The target was a short-chain dehydrogenase/reductase (SDR) from Pseudomonadota.

Target sequence: MAQKQVWIITGASRGLGVHLAKAALASGHTVVATGRDPKRVEAAIGPHADLISLALDITKPEDAEVVAASTISTVGHIDVLINNTGNFYAGFFEELSQEQMRRQIETLLFGPINVTRAVLPALRKQRSGRVITVSSTAGIVGGIDAVEAFEAKAKLLLDQANAHRALSCSLAHDE

Starting binder, a 65-residue minibinder and the first reference: DDDDDEEIYEFLEDVKEIFKELLKDGKANGMFVSIYDVNSDGDDILYIFLIDGDNVTLLKKEKIK

Modelled complex:
């Protein structure tokens, strides 16, 4: 029997995140589904023996650390992180106040960074796993600018997570 | 080598099936998907895909040091 995987899914209270969670559960995986309100997460996905619904504000690094630690403590490992946090917009700043732009950057950019930084050390220790980031093109229908903007986001996320990984490895070695 | 790619494409077929359900009203929306694959035996790999209807298009595959 192929090994059952453990998936963490952010933004799992509506839309694509709900559907990804359901598909992963139907495939026999354990799903740690997260959102700001875990009751809404569970209600949207439906009860399942392999579903774990946890609260997560991705803009709070400490919440991400708790989710990662709770997953390891409860299930033993993490195989897949899915960052599903909202639409990706090239040029989305044109209509926003500076405060709205900062809030969107906190959620759309720093949120996935926080969660990836919390999860990636476990994947490195396991020497296996995947960090997956999904974004709908709704509102910005495919063009070269949208592709380049998404690629830049993906690379920035990895660059920030890799810098954190280097620090974590150094601290663990000193122990 | 090709075994890692096969697992990635199997995952993307699952996502495509879900995506078709979300888009069945005929809107021209797609999904960007990045996959960072942590490997024990070599460089990590970053994949970037576009899923659009029934199409899964690899936009980039890059080794990450």

Structures and outcomes alike were computed, not measured: each change in binding reflects how a structure prediction model rated that variant's interface.

### Mutant 1: Phe11Met + Val33Phe

Phe11, on the binder's first helix, packed against the target's Trp7, Ile82 and Ile132. Val33, on the first strand, packed against the target's Val134. Introduced into the reference, Phe11Met + Val33Phe produced no net change in predicted binding, and the reference stayed as it was. Met11 made no steady contact, while Phe33 still covered Val134. The binder's Glu7 also lost its salt bridge with the target's Arg130. Phe33's larger aromatic surface may have offset these losses.

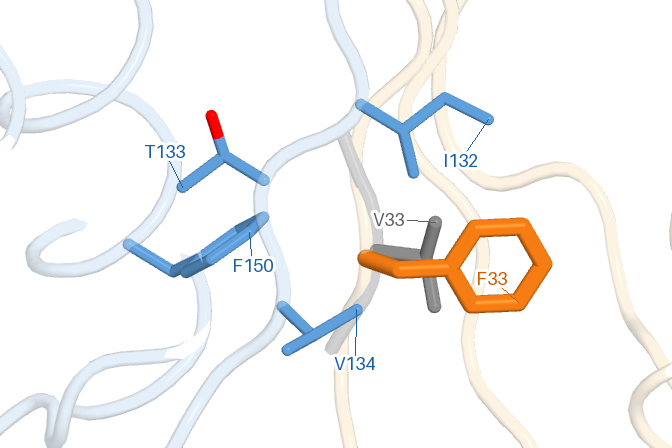
Close-up of Val33Phe near the target's Ile132, Thr133, Val134 and Phe150, with the old side chain in gray, the new one in orange and target residues in blue. Here and below, any dashes link polar atoms that lie close in one sampled model; the text follows the consensus of the predictions, so the two can differ.

### Mutant 2: Phe19Tyr + Asn39Arg

Phe19, on the first helix, had no steady target contact, and Asn39, in the loop after the first strand, only brushed the target's Arg127. Once Phe19Tyr + Asn39Arg was in the sequence, predicted affinity was higher, and this mutant became the reference. The new side chains explained little: Tyr19 grazed the target's Ser136, and Arg39 touched Arg127 as lightly as before. Elsewhere, the binder's Asn29 side chain gained a hydrogen bond to the backbone of the target's Gly139, and Ile64 now packed on Leu158. These may have contributed.

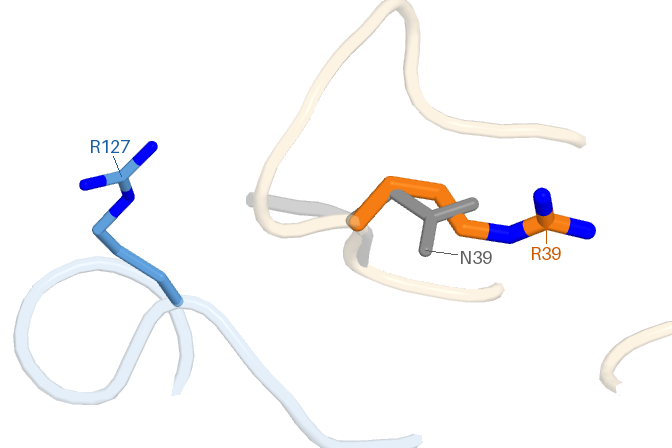
Close-up of Asn39Arg beside the target's Arg127.

### Mutant 3: Gly30Gln + Met31Ser + Tyr36Met

Gly30 paired through its backbone with the target's Thr137. Met31 lightly touched a patch from Val134 to Thr137, plus Leu16. Tyr36, further along the first strand, packed on the target's Leu120 and Leu158 and hydrogen-bonded to Arg124. For Gly30Gln + Met31Ser + Tyr36Met, the model expected binding to hold, and the reference was kept. Gln30 preserved the backbone pairing, and Ser31 touched less. Met36 lost the bond to Arg124 but packed on Leu120, Val131 and Ala161, so its hydrophobic bulk probably compensated.

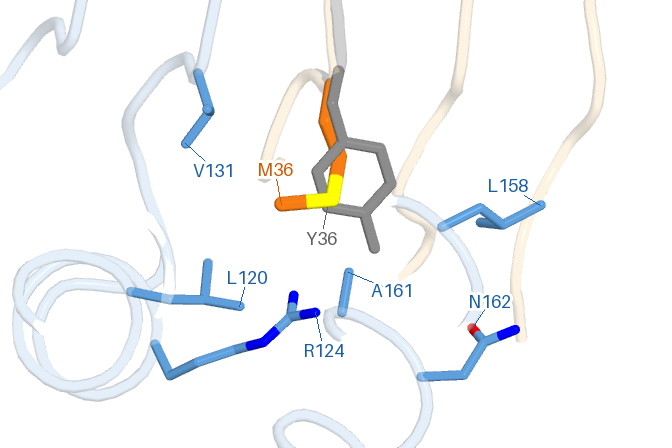
Close-up of Tyr36Met among the target's Leu120, Arg124, Val131, Leu158, Ala161 and Asn162.

### Mutant 4: Phe11Leu + Ser34Asp + Tyr36Gln

In the reference, Phe11 packed on the target's Trp7 and Ile132. Ser34 paired through its backbone with Thr133 and sat against Phe150, while Tyr36 held Leu120, Leu158 and Arg124. Introduced into the reference, Phe11Leu + Ser34Asp + Tyr36Gln produced a large predicted loss in binding and was dropped. Leu11 kept both neighbors. Asp34 lay against Thr133, Phe150 and Ala154, and Gln36 kept Leu158 but lost Leu120 and Arg124. A charge and a polar amide probably suited these largely hydrophobic surroundings poorly, though the edits were not separated.

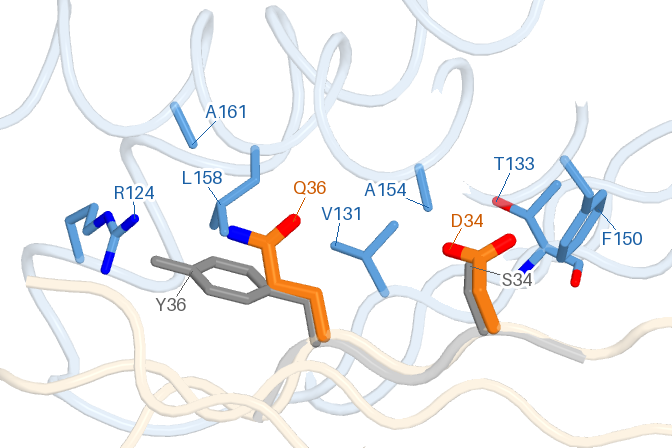
Close-up of Tyr36Gln and Ser34Asp with the target's Arg124, Val131, Thr133, Phe150, Ala154, Leu158 and Ala161.

### Mutant 5: Asn29Leu + Ile35Lys

Asn29, in the loop before the first strand, packed on the target's Ala138, and its side chain bonded to the backbone of Gly139. Ile35, mid-strand, packed on Arg130 and Ile132. Once Asn29Leu + Ile35Lys was in the sequence, predicted affinity was far lower, and the reference stood. The model no longer placed the binder reliably, so no new contacts can be read. Lys35 would have put a positive charge where the reference met Arg130 and a hydrophobic isoleucine, a likely contributor.

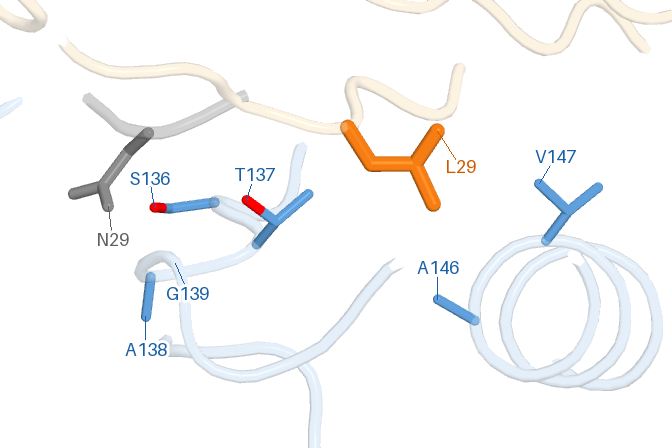
Close-up of Asn29Leu, laid onto the earlier design's pose, near the target's Ser136, Thr137, Ala138, Gly139, Ala146 and Val147.

### Mutant 6: Arg39Tyr + Leu59Pro

Arg39 only grazed the target's Arg127. Leu59, on the third strand, packed on the target's Val147. For Arg39Tyr + Leu59Pro, the model expected binding to fall, and the reference was retained. Both new residues kept their old neighbors, but the binder's Asn29, Val38 and Ser40 each lost a contact. Proline cannot offer a backbone NH and often disturbs strands, which may have mattered here.

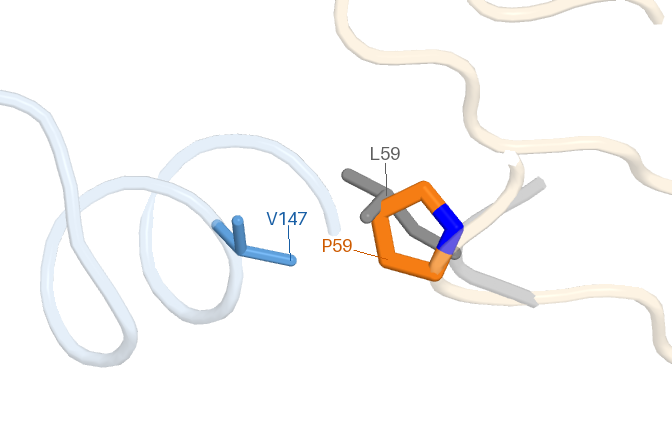
Close-up of Leu59Pro against the target's Val147.

### Mutant 7: Gly30Arg + Ile35Val + Leu59Met

These positions met, in order, the target's Thr137 by backbone pairing, Arg130 with Ile132, and Val147. Introduced into the reference, Gly30Arg + Ile35Val + Leu59Met produced no net change in predicted binding, and the reference did not move. Val35 and Met59 kept their predecessors' neighbors, and Arg30 kept a backbone bond to Thr137, although Asn29 lost its contacts. The two hydrophobic swaps probably preserved the character of the surface.

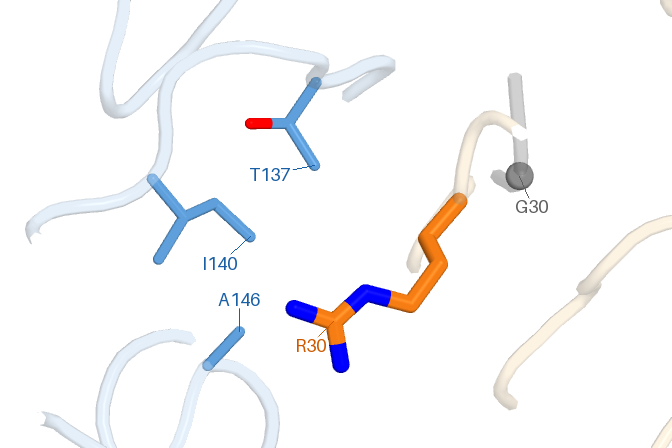
Close-up of Gly30Arg near the target's Thr137, Ile140 and Ala146.

### Mutant 8: Phe11Met + Ser34Gln

Phe11 covered the target's Trp7 and Ile132, and Ser34 sat against Phe150 while its backbone paired with Thr133. Once Phe11Met + Ser34Gln was in the sequence, predicted affinity was lower, and the edits were not carried forward. Met11 gave up Trp7 for Arg130. Gln34 kept the backbone pairing but packed on Ala154 instead of Phe150. The longer polar side chain may have fitted less well than serine, but Met11 could share the blame.

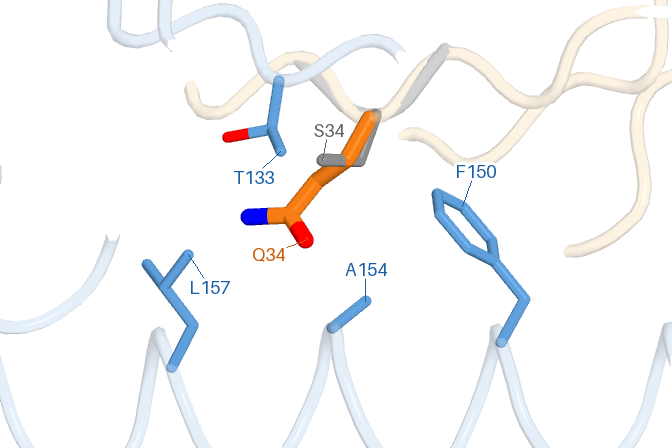
Close-up of Ser34Gln with the target's Thr133, Phe150, Ala154 and Leu157.

### Mutant 9: Phe32Leu + Tyr36Leu + Ser40Pro

Phe32, on the first strand, packed on the target's Thr137, Ala146, Val147 and Phe150. Tyr36 touched Leu120, Leu158 and Arg124, and Ser40 bonded through its backbone to Arg127. For Phe32Leu + Tyr36Leu + Ser40Pro, the model expected binding to hold, and the reference remained. Leu32 kept all its neighbors but Ala146, Leu36 kept Leu158, and Pro40 lost its bonds to Arg127. Retained hydrophobic contact probably softened the losses.

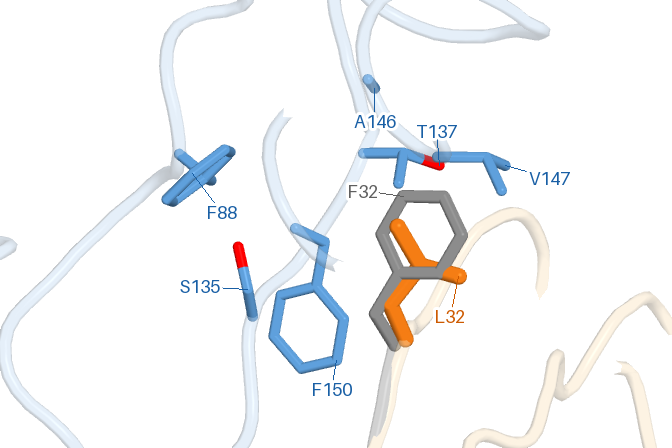
Close-up of Phe32Leu near the target's Phe88, Ser135, Thr137, Ala146, Val147 and Phe150.

### Mutant 10: Gly30Pro + Phe32Leu + Tyr36Leu

The same two leucines were now joined by proline at Gly30, whose backbone paired with the target's Thr137. Introduced into the reference, Gly30Pro + Phe32Leu + Tyr36Leu produced no net change in predicted binding, so the reference continued. Pro30 retained the pairing, and Leu36 held both Leu120 and Leu158 while losing the bond to Arg124. Again, hydrophobic contact probably made up for that loss.

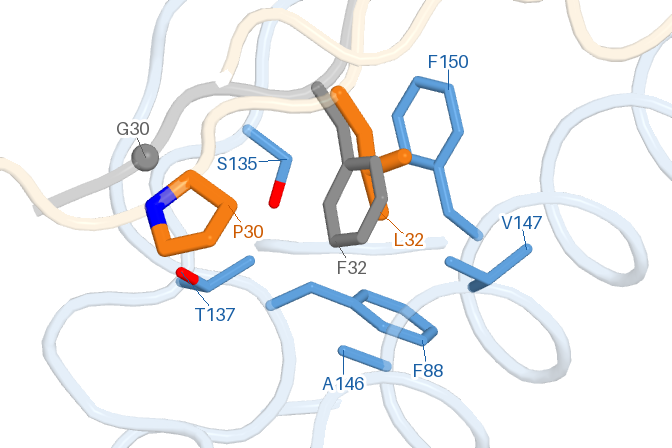
Close-up of Phe32Leu and Gly30Pro with the target's Phe88, Ser135, Thr137, Ala146, Val147 and Phe150.

### Mutant 11: Leu22Thr + Lys60Glu

Leu22, on the first helix, packed on the target's Leu16 and His19. Lys60, on the third strand, formed a salt bridge with Glu151 but lay near the like-charged Lys155. Once Leu22Thr + Lys60Glu was in the sequence, predicted affinity was unchanged, and so was the reference. Thr22 touched its neighbors only lightly. Glu60 reversed the charge pattern, bridging to Lys155 and facing Glu151, which may explain why little was lost there.

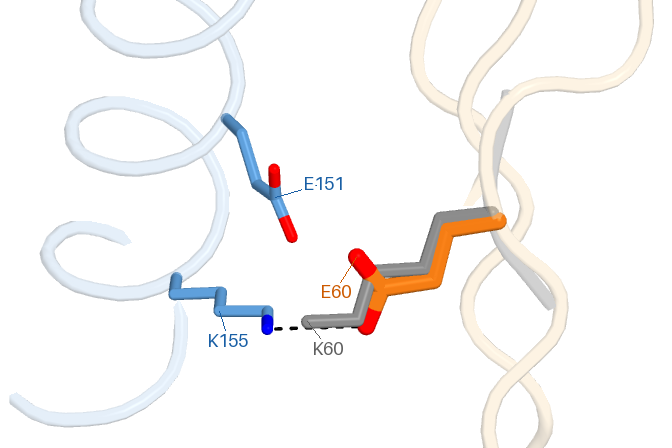
Close-up of Lys60Glu between the target's Glu151 and Lys155.

### Mutant 12: Tyr19Thr + Ile35Tyr + Tyr36Ser

Tyr19 grazed the target's Ser136, Ile35 packed on Arg130 and Ile132, and Tyr36 held Leu120, Leu158 and Arg124. For Tyr19Thr + Ile35Tyr + Tyr36Ser, the model expected binding to fall steeply, and the reference was kept. Its placement of the binder was too uncertain to interpret contacts. Ser36 is probably too small and polar to replace tyrosine's coverage of the two leucines, but the other edits may also have hurt.

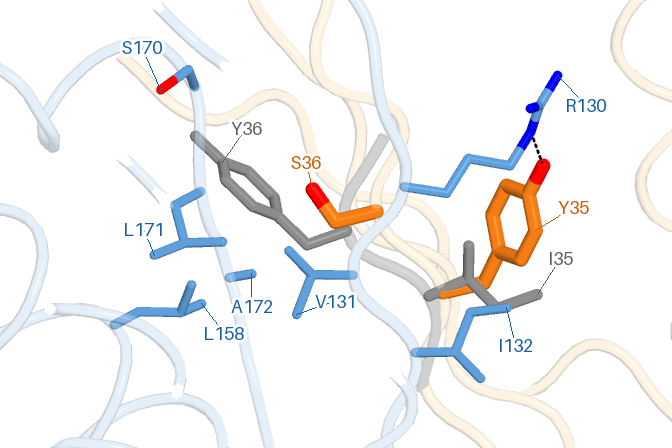
Close-up of Tyr36Ser and Ile35Tyr near the target's Arg130, Val131, Ile132, Leu158, Ser170, Leu171 and Ala172.

### Mutant 13: Phe11Ile + Met31Phe + Lys60Arg

Phe11 packed on the target's Trp7 and Ile132, Met31 lightly touched Leu16 and the Val134 to Thr137 stretch, and Lys60 bridged to Glu151. Introduced into the reference, Phe11Ile + Met31Phe + Lys60Arg produced a large predicted loss in binding and went no further. Ile11 met only Arg130, and Arg60 lost its salt bridge. Phe31 packed on Val134 and Ser136, while the binder's Val33 lost Val134. Phe31's bulk may have displaced Val33, but the edits cannot be ranked.

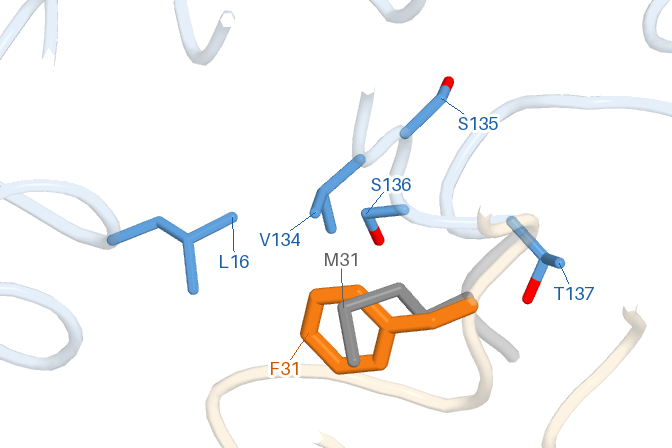
Close-up of Met31Phe with the target's Leu16, Val134, Ser135, Ser136 and Thr137.

### Mutant 14: Glu7Arg + Ala28Ile

Glu7, near the start of the first helix, formed a salt bridge with the target's Arg130. Ala28, in a loop, had no steady contact. Once Glu7Arg + Ala28Ile was in the sequence, predicted affinity was lower, and the reference held its place. Arg7 now faced Arg130, Ile28 still touched nothing steadily, and Asn29 lost its contacts. Replacing attraction with repulsion at Arg130 is the likeliest reason.

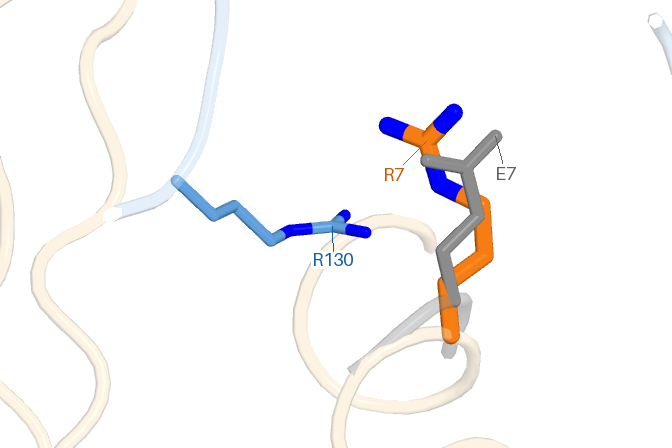
Close-up of Glu7Arg facing the target's Arg130.

### Mutant 15: Phe11Leu + Phe32Gly

Phe11 packed on the target's Trp7 and Ile132, and Phe32 filled the area around Thr137, Ala146, Val147 and Phe150. For Phe11Leu + Phe32Gly, the model expected binding to fall, and the reference was left unchanged. Leu11 kept both neighbors. Gly32 kept only its backbone pairing with Ser135, so the missing hydrophobic side chain probably accounted for much of the loss.

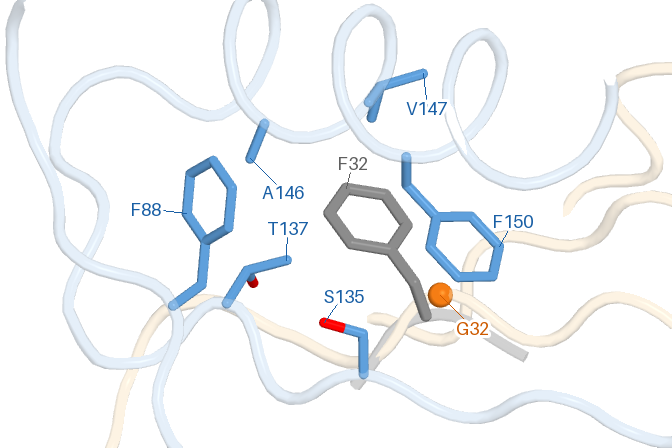
Close-up of Phe32Gly near the target's Phe88, Ser135, Thr137, Ala146, Val147 and Phe150.

### Mutant 16: Val15Leu + Met31Leu + Phe32Leu

Val15, on the first helix, had no steady contact. Met31 only brushed the target's Leu16 and the Val134 to Thr137 stretch, while Phe32 packed on Thr137, Ala146, Val147 and Phe150. Introduced into the reference, Val15Leu + Met31Leu + Phe32Leu produced a predicted gain in binding and became the new reference. Leu15 packed on Leu16 and Leu20, Leu31 on Leu16 and Ser135, and Leu32 kept every neighbor of Phe32. The added hydrophobic contact around Leu16 probably helped, though no single edit can be credited.

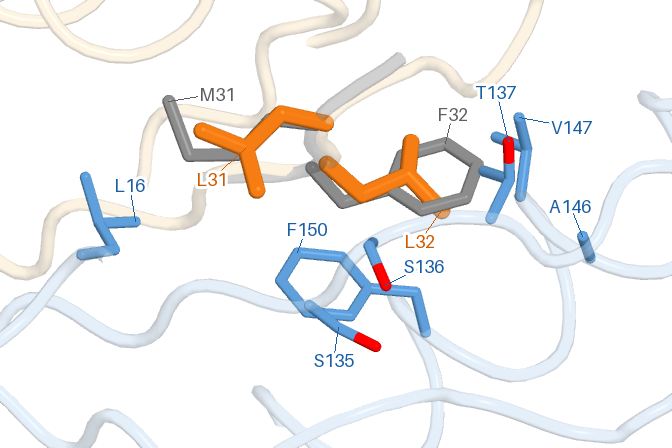
Close-up of Phe32Leu and Met31Leu with the target's Leu16, Ser135, Ser136, Thr137, Ala146, Val147 and Phe150.

### Final design

This last reference was the best design overall, predicted to bind far better than the starting one. It carried Val15Leu, Phe19Tyr, Met31Leu, Phe32Leu and Asn39Arg.

Final binder sequence: DDDDDEEIYEFLEDLKEIYKELLKDGKANGLLVSIYDVRSDGDDILYIFLIDGDNVTLLKKEKIK

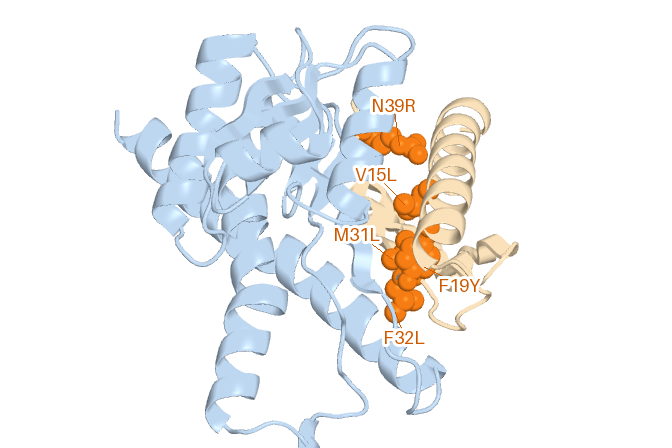
The whole final complex, with the target in pale blue, the binder in pale orange and the side chains that differ from the start as orange spheres.

### What this target wants from a binder

The predictions favor a first strand that pairs with the target's strand from Val131 to Ser135 while presenting hydrophobic side chains. Position 32 needs a side chain such as leucine or phenylalanine; glycine accompanied a loss. Position 35 tolerated isoleucine or valine, whereas lysine and tyrosine appeared in mutants that fared far worse. Position 36 accepted tyrosine, methionine or leucine, but glutamine and serine came with large losses. At position 34, small serine looks safer than aspartate or glutamine.

On the first helix, leucine at 15, together with leucine at 31, favors contact around the target's Leu16. Phenylalanine at 11 was never improved upon, though its replacements always came with other edits. Charge matters at the edges: a negative residue at 7 suits the target's Arg130, while position 60 tolerated either lysine or glutamate between Glu151 and Lys155. Position 30 was permissive, with glutamine, arginine and proline all keeping a backbone bond to Thr137.

What to avoid, on these predictions, is polar or charged substitution along the hydrophobic strand face, and positive charge facing Arg130. Because every mutant combined edits, these remain leanings rather than isolated effects.